The target was the Spo0A C-terminal domain-containing protein, a sporulation initiation factor from Eubacteriales.

Target sequence (possibly a single domain): MQLIHCKEKKGQKHMTKREFNKVMKKIAEREGINPVEVEREIQKAIDAGFYSTEIKAKIEWAKIPCKGERPNPNEFISYMSKEVKETVK

Starting nanobody binder, numbered sequentially rather than by an antibody scheme: QVQLVESGGGSAQPGGSLRLSCAVSGSIASILVMGWFRQAPGKQRELVARIRRLANRINYADSVKGRFTISRDNGWNTVYLQSNSLKPEDSAVYYCNVELIVPSDDDDYDYWGQGTQVTVSS

A model of the two together, with the target as the first chain:
Amino acid sequence: MQLIHCKEKKGQKHMTKREFNKVMKKIAEREGINPVEVEREIQKAIDAGFYSTEIKAKIEWAKIPCKGERPNPNEFISYMSKEVKETVK
Amino acid sequence: QVQLVESGGGSAQPGGSLRLSCAVSGSIASILVMGWFRQAPGKQRELVARIRRLANRINYADSVKGRFTISRDNGWNTVYLQSNSLKPEDSAVYYCNVELIVPSDDDDYDYWGQGTQVTVSS
């Protein structure tokens, strides 16, 4: 039995496929890898953090809303985009 | 918010070693790049070493290749710089730096530590 599940929020908005792909392309250009690799590596980072045994990591990664067992890259990026806008006031 | 605290600086003899640490707190999920920079008096800040999380790539300044090693823990809570074979030219304030994953080019967020002095005897 899993000890932690991500929490889905009603009414949350994810990036459209077009918006998400645009972000993946921008990160890919900056990092010098292709967009498929960016998406794959983001999922690997999500998995490492979400399933971490360290309490600090668990707390931070549990904040990301998701529908499934753990966040996907769109859910992660959508959350981070929202968090940045709300912090910059 | 991300906060950075460096430690491990100090004095060393030529040929000696120091291990710098940078404790990272806050939203570690968004960290994209971790690195070390240094600034000697009268000089501009320069890159020493950098780890790119997504590209899984490490880069070193030519002046430290083979002598310095950057690393981090599995949780991305701490980044280290193992500084071996120190020279007087390595004397500087060393800063750790993180860059965040940001969806927009205009919103790149860099965070810097307060710096830790490294002094190598001449």

All structures and outcomes here were predicted computationally, and none was tested experimentally.

## Trial 1

The binder received p.Ile28Thr in CDR1, p.Leu54Met in CDR2 and p.Asp105Glu in CDR3. Ile28 had packed against target Ala57, Leu54 against target Glu41 and Ile42, and Asp105 had grazed target Lys26. This binder was predicted to bind more loosely, so the starting design stayed. Met54 additionally reached target Glu31 and Val38, but the pose shifted and the smaller, polar Thr28 lost its contact, possibly outweighing that gain.

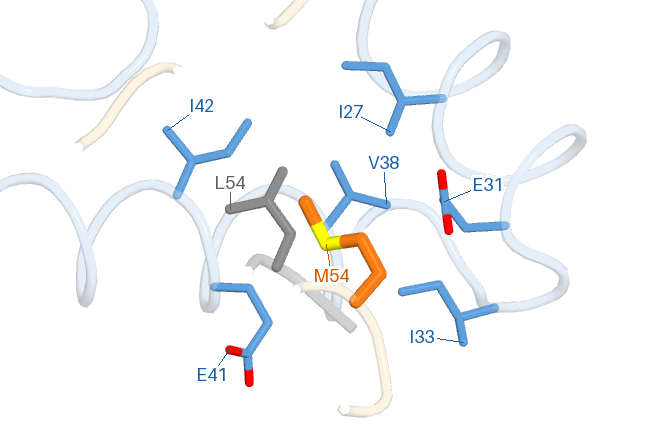
p.Leu54Met, with the old side chain gray, the new one orange and target residues, including Glu31, Val38, Glu41 and Ile42, blue. Here and below, any dashes link polar atoms that lie close in one sampled model; only those that persist from model to model count as bonds in the text.

## Trial 2

p.Leu54Ile changed the residue against target Glu41 and Ile42, while CDR3's p.Tyr109Arg replaced a ring lying on target Val84 and Val88. With both adopted, the predicted hold was far weaker, and they were dropped. No reliable pose emerged. Branching nearer the backbone or placing a charge beside valines could each have hurt.

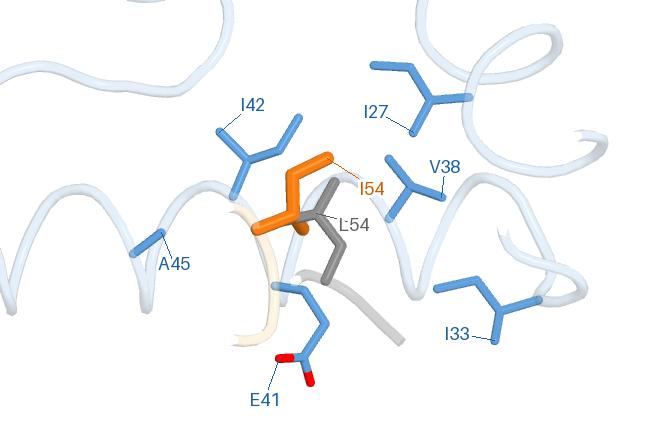
p.Leu54Ile near target Val38, Glu41 and Ile42.

## Trial 3

p.Ala29Met lengthened a CDR1 residue touching target Trp61, and p.Leu54Thr shortened the one against target Glu41 and Ile42. In short, binding was predicted to worsen, and neither was kept. The binder could not be placed confidently, leaving the cause open, though threonine offers less nonpolar surface than leucine.

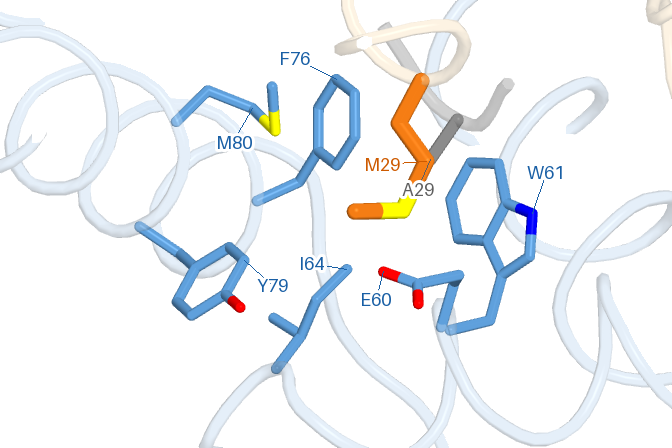
p.Ala29Met near target Trp61, Ile64 and Tyr79.

## Trial 4

This trial combined p.Gly26Asn (CDR1), p.Arg53Met (CDR2) and p.Glu99Asp (CDR3). Gly26 had brushed target Glu60, Arg53 had rested on target Ala45, and Glu99 had formed a salt bridge with target Arg30. The variant was predicted to bind far more loosely and was discarded. Its pose was uncertain, but the shorter aspartate may have struggled to reach target Arg30.

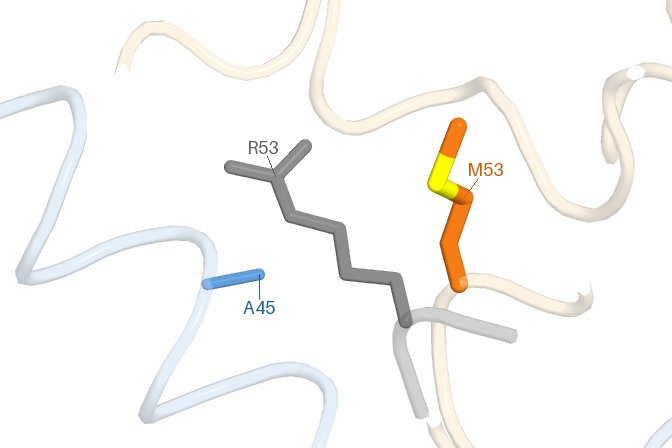
p.Arg53Met beside target Ala45.

## Trial 5

p.Gly26Thr altered the glycine skimming target Glu60, and p.Leu100Val a CDR3 residue with no steady contact. With these in place, the target was predicted to be held about equally tightly, and the starting design remained. Neither new residue engaged the target consistently, and gains and losses elsewhere may have balanced.

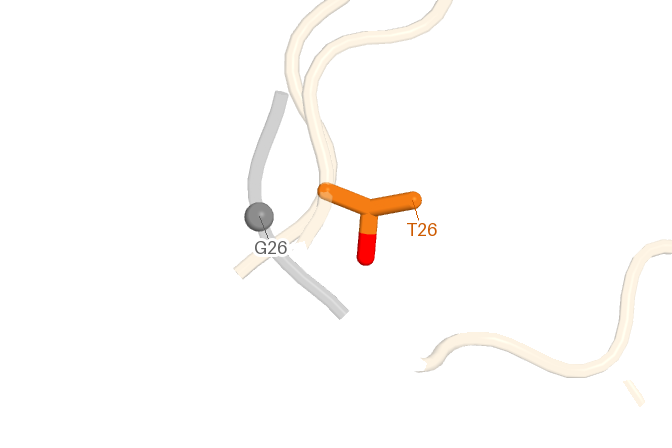
p.Gly26Thr, with no target residue close enough to draw.

## Trial 6

In CDR1, p.Ala29Leu enlarged the residue on target Trp61, and p.Ser30Gly removed a side chain that grazed target Met80. The upshot was better predicted binding, making this the best design so far. Leu29 packed against target Glu60, Trp61, Ile64 and Tyr79, and binder Ala55 gained a backbone hydrogen bond to target Glu41. Leucine plausibly filled a largely hydrophobic patch that alanine could not span, although Gly30 may have contributed.

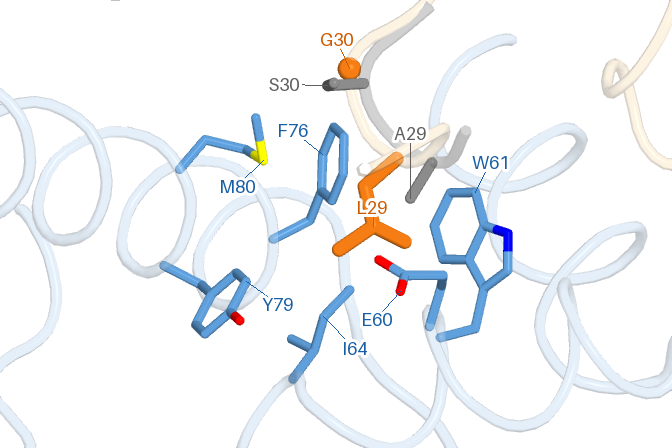
p.Ala29Leu and p.Ser30Gly near target Trp61, Ile64, Tyr79 and Met80.

## Trial 7

p.Ile28Val trimmed a residue against target Ala57 and Glu60, while p.Leu29Pro replaced the leucine on the target's Trp61 patch. This binder was predicted to bind much like the best design so far, which was retained. Val28 had no steady contact and Pro29 kept only target Trp61. The contacts did not readily explain the tie, though binder Ile101 and Pro103 gained some packing.

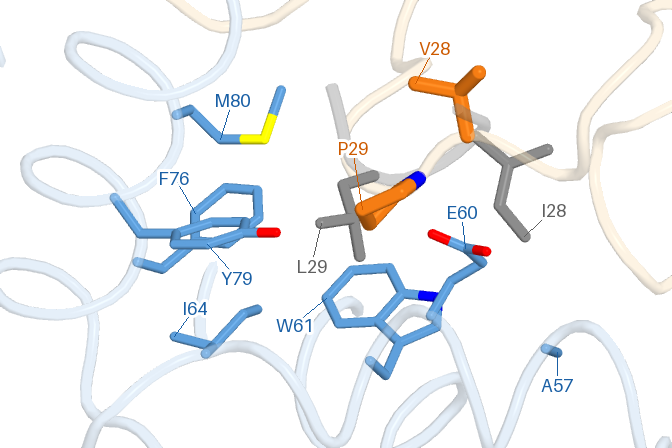
p.Leu29Pro and p.Ile28Val near target Ala57, Glu60 and Trp61.

## Trial 8

CDR3 received p.Val102Leu and p.Tyr109Trp. Val102 had lacked a steady partner, and Tyr109 now lay against target Arg30. With both adopted, the predicted hold was tighter, and this became the best design so far. Leu102 reached target Met80 and Ser81, Trp109 stayed on target Arg30, and binder Ile101 gained a backbone hydrogen bond to that arginine. Leucine's extra length may have seated the loop against the target helix.

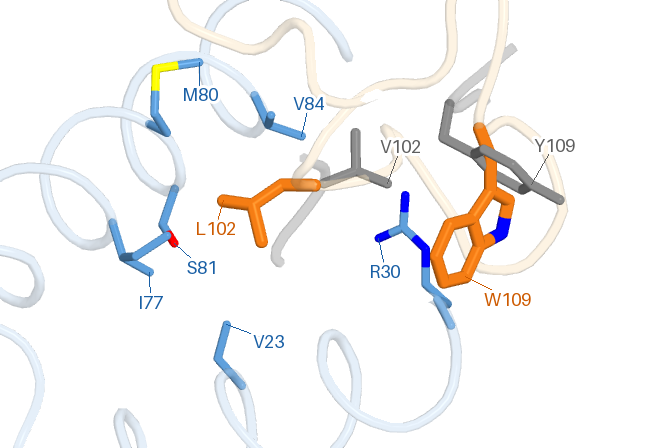
p.Val102Leu and p.Tyr109Trp near target Arg30, Met80 and Ser81.

## Trial 9

The CDR3 mutations were p.Leu100Trp, p.Ser104Thr and the reversion p.Trp109Tyr. Leu100's backbone had hydrogen-bonded to target Arg30, Ser104 had brushed target Val84, and Trp109 had packed on target Arg30. In brief, predicted binding improved, and all three entered the best design so far. Trp100 kept the hydrogen bond and added packing on target Met80, a likely benefit of its broad ring. Thr104 touched only lightly, and Tyr109 stayed on target Arg30, so tryptophan was evidently dispensable there.

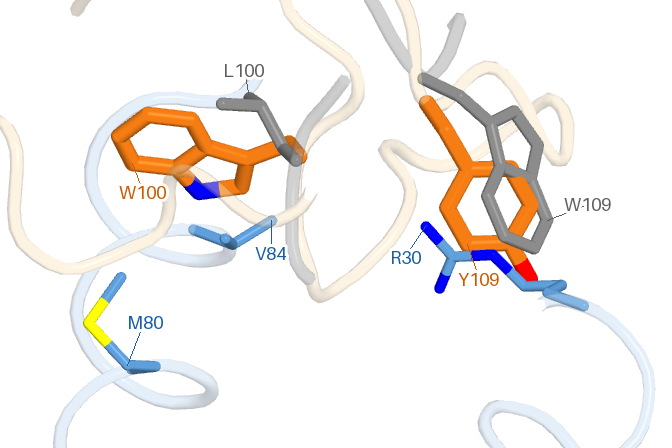
p.Leu100Trp and p.Trp109Tyr near target Arg30, Met80 and Val84.

## Trial 10

p.Leu29Trp, p.Leu102Trp and p.Pro103Met were made together. Leu29 had covered the target's Trp61 patch, now including Met80, Leu102 had met target Met80 and Ser81, and Pro103 had grazed target Val84. The variant was predicted to bind far more loosely and was set aside. No dependable pose was found; the tryptophans may have crowded the interface, or losing proline may have loosened CDR3.

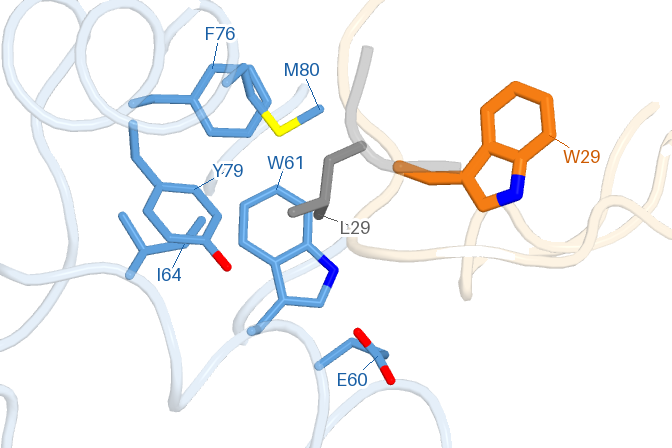
p.Leu29Trp near target Trp61, Tyr79 and Met80.

## Trial 11

p.Leu29Phe put a ring on the target's Trp61 patch, and p.Arg53Ile replaced the arginine against target Ala45. With these adopted, the predicted hold was much weaker, so neither was kept. Phe29 exchanged target Ile64 for Phe76, Ile53 lost contact, and the pose shifted. The links from binder Ala55 to target Glu41 and binder Arg57 to target Glu31 broke, suggesting that CDR2 was displaced.

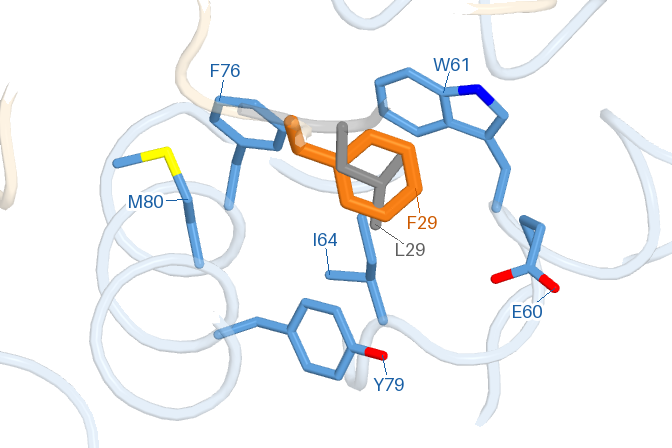
p.Leu29Phe near target Trp61, Ile64 and Phe76.

## Trial 12

p.Gly30Arg added a long side chain where glycine skimmed target Met80. p.Ile101Leu reshaped a CDR3 residue packed on target Ile27, Phe76 and Ile77. The result was worse predicted binding, and both were dropped. Leu101 kept the same partners, but Arg30 of the binder took up contact with target Met80 while Trp100 lost it, hinting at competition for space.

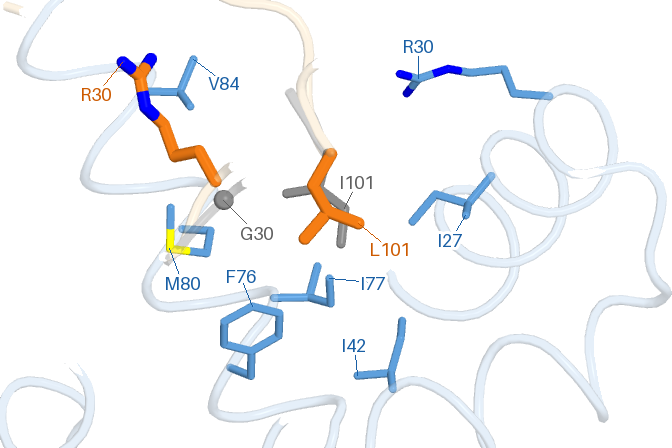
p.Ile101Leu and p.Gly30Arg near target Ile27, Phe76, Ile77 and Met80.

## Trial 13

p.Ser27Tyr enlarged a CDR1 residue brushing target Glu60, and p.Arg53His shortened the one on target Ala45. This binder was predicted to bind much more loosely and was not kept. In a shifted pose, Tyr27 met target Glu83, His53 had no steady partner, and the Ala55 and Arg57 links in CDR2 broke. Histidine may have lacked the reach of arginine.

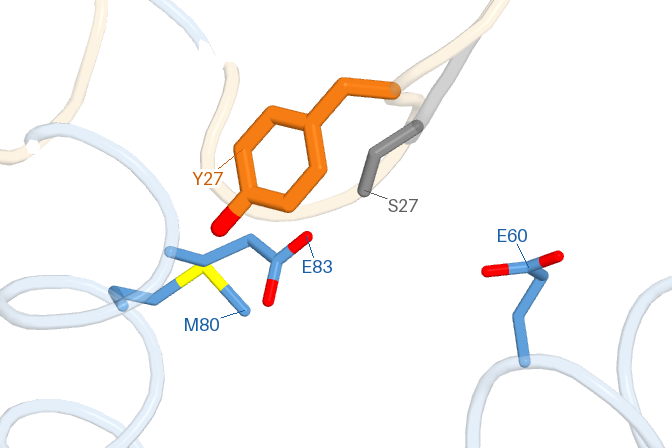
p.Ser27Tyr near target Glu60, Met80 and Glu83.

## Trial 14

The mutations were p.Leu32Glu (CDR1), p.Asp105Gly and p.Tyr109Phe. Leu32 had packed on target Glu31, Asp105 had grazed target Val88, and Tyr109 had lain on target Arg30. With all three, the predicted hold was far weaker, and none was retained. Glu32 put a negative charge beside target Glu31, which lost its salt bridge to binder Arg57, making repulsion a plausible cause. Gly105 lost contact, and Phe109 moved to target Val84 and Val88.

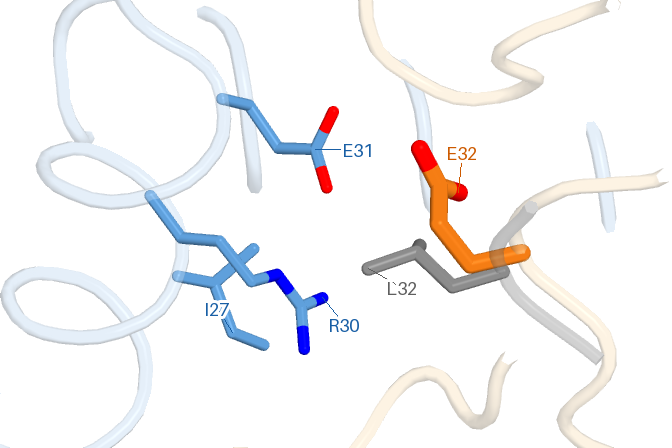
p.Leu32Glu near target Ile27, Arg30 and Glu31.

## Trial 15

This trial made p.Ala55Arg, p.Arg57Tyr and p.Asp105Tyr. Ala55's backbone had bonded to target Glu41, Arg57 had paired with target Glu31, and Asp105 had brushed target Val88. In short, little change in binding was predicted, and the best design so far stood. Neither tyrosine made steady contact. Arg55 kept the backbone bond, packed on target Ile33 and Glu41, and formed a salt bridge with target Glu37, perhaps compensating for Arg57.

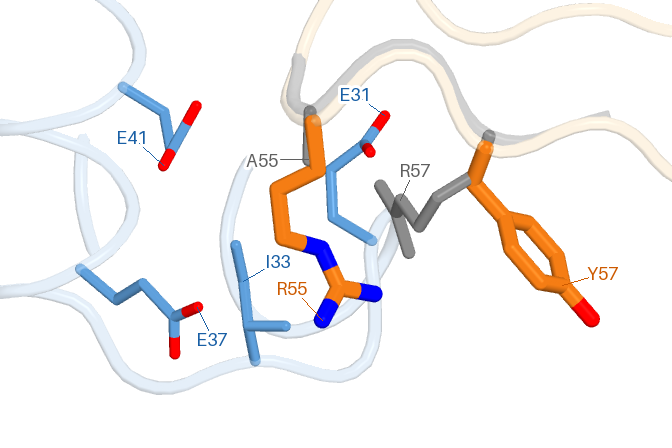
p.Ala55Arg and p.Arg57Tyr near target Glu31, Ile33, Glu37 and Glu41.

## Trial 16

CDR1 received p.Gly26Ala, p.Gly30Gln and p.Leu32Ile. The glycines had lightly touched target Lys56 and Met80, respectively, and Leu32 had packed on target Glu31. The variant was predicted to bind more loosely and was discarded. Ala26 had no steady contact, Gln30 packed on target Met80, and Ile32 stayed on target Glu31, but the Ala55 and Arg57 links broke. As in trial 12, bulk at binder position 30 may have been unwelcome.

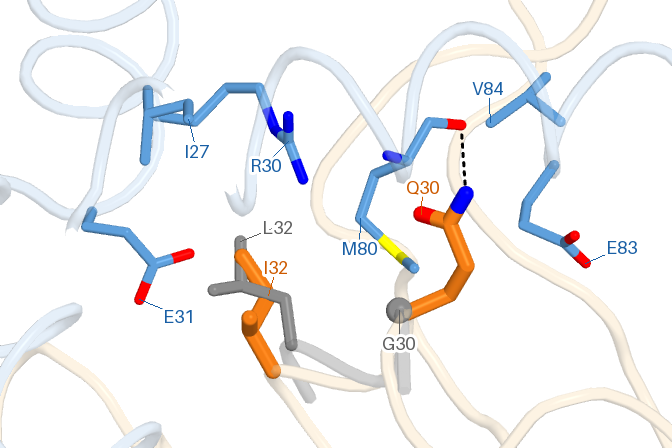
p.Leu32Ile and p.Gly30Gln near target Glu31 and Met80.

## Trial 17

p.Gly26Asp added a charge where glycine grazed target Lys56, and p.Leu29Tyr replaced the leucine on the target's Trp61 patch. With both adopted, the predicted hold was much weaker, so they were dropped. Asp26 found no steady partner. Tyr29 touched target Trp61, Phe76 and Met80 but missed Glu60, Ile64 and Tyr79, and CDR2's contacts rearranged. An aromatic ring again seemed a poor fit there.

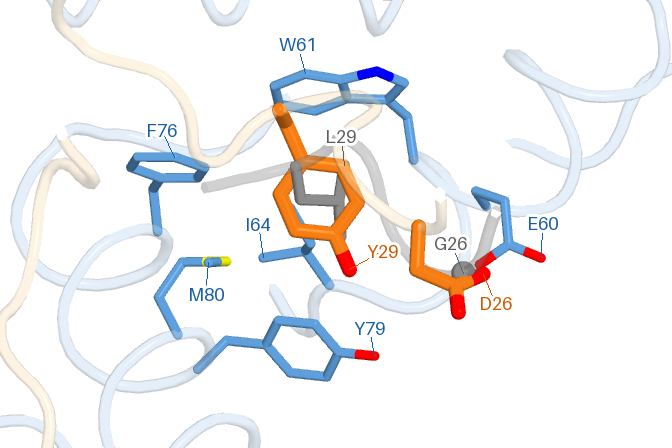
p.Leu29Tyr and p.Gly26Asp near target Trp61, Phe76 and Met80.

## Trial 18

p.Met34Leu changed a CDR1 residue without steady target contact, and p.Trp100Pro removed the ring on target Met80. The upshot was far worse predicted binding, and neither was kept. Leu34 remained out of contact. Pro100 preserved the backbone bond to target Arg30 but lost Met80, and binder Arg57 lost its salt bridge. Reduced packing or a constrained CDR3 backbone may have been responsible.

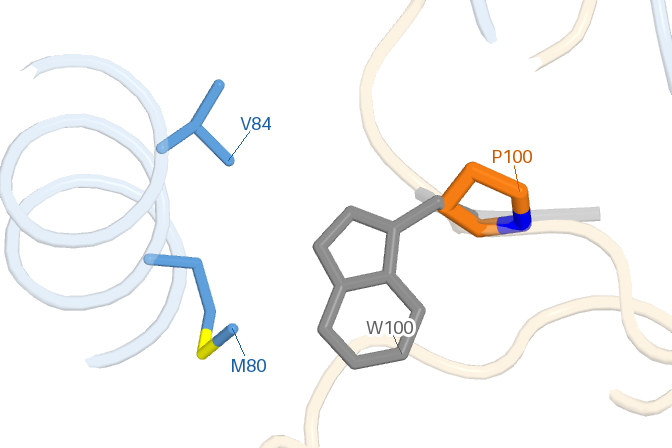
p.Trp100Pro near target Met80 and Val84.

## Trial 19

In CDR2, p.Arg52Ile removed a salt bridge partner of target Glu31, and p.Leu54Trp enlarged the residue against target Glu31, Glu41 and Ile42. This binder was predicted to bind far more loosely and was set aside. With no trustworthy pose, lost charge pairing and excess bulk both remained possible causes.

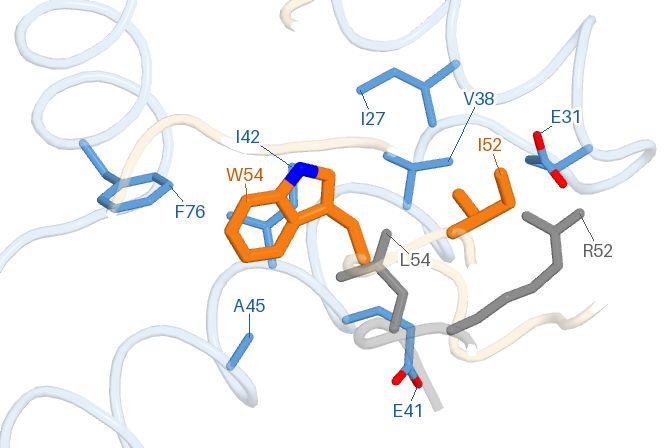
p.Leu54Trp and p.Arg52Ile near target Glu31, Glu41 and Ile42.

## The final design and what the target favored

The best design overall came from trial 9 and carried p.Ala29Leu, p.Ser30Gly, p.Leu100Trp, p.Val102Leu and p.Ser104Thr. It was predicted to bind far better than the start, with a confidently modelled interface.

Final sequence: QVQLVESGGGSAQPGGSLRLSCAVSGSILGILVMGWFRQAPGKQRELVARIRRLANRINYADSVKGRFTISRDNGWNTVYLQSNSLKPEDSAVYYCNVEWILPTDDDDYDYWGQGTQVTVSS

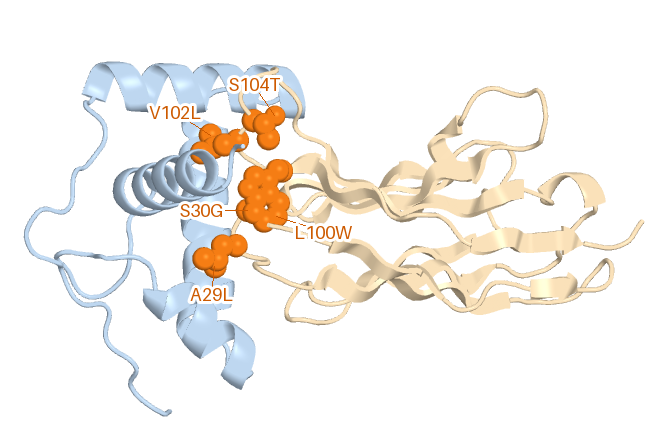
The final complex, with the target pale blue, the binder pale orange and side chains differing from the start as orange spheres.

No mutation was tested alone, so individual preferences remained inferences. The predictions favored hydrophobic coverage of the target's helices: binder Leu29 on target Trp61, Ile64 and Tyr79, binder Trp100 and Leu102 around target Met80, and binder Ile101 on target Ile27, Phe76 and Ile77. Glycine at binder position 30 appeared to leave useful room.

They also favored complementary charges, with binder Glu99 at target Arg30 and binder Arg52 and Arg57 at target Glu31, although an arginine at binder position 55 could apparently stand in for Arg57. Binder Arg53 on target Ala45 and Leu54 on target Glu41 and Ile42 were best left alone, since every variant replacing either fared worse. The predictions argued against aromatic rings at binder position 29, long side chains at 30, an acid at 32 and proline at 100.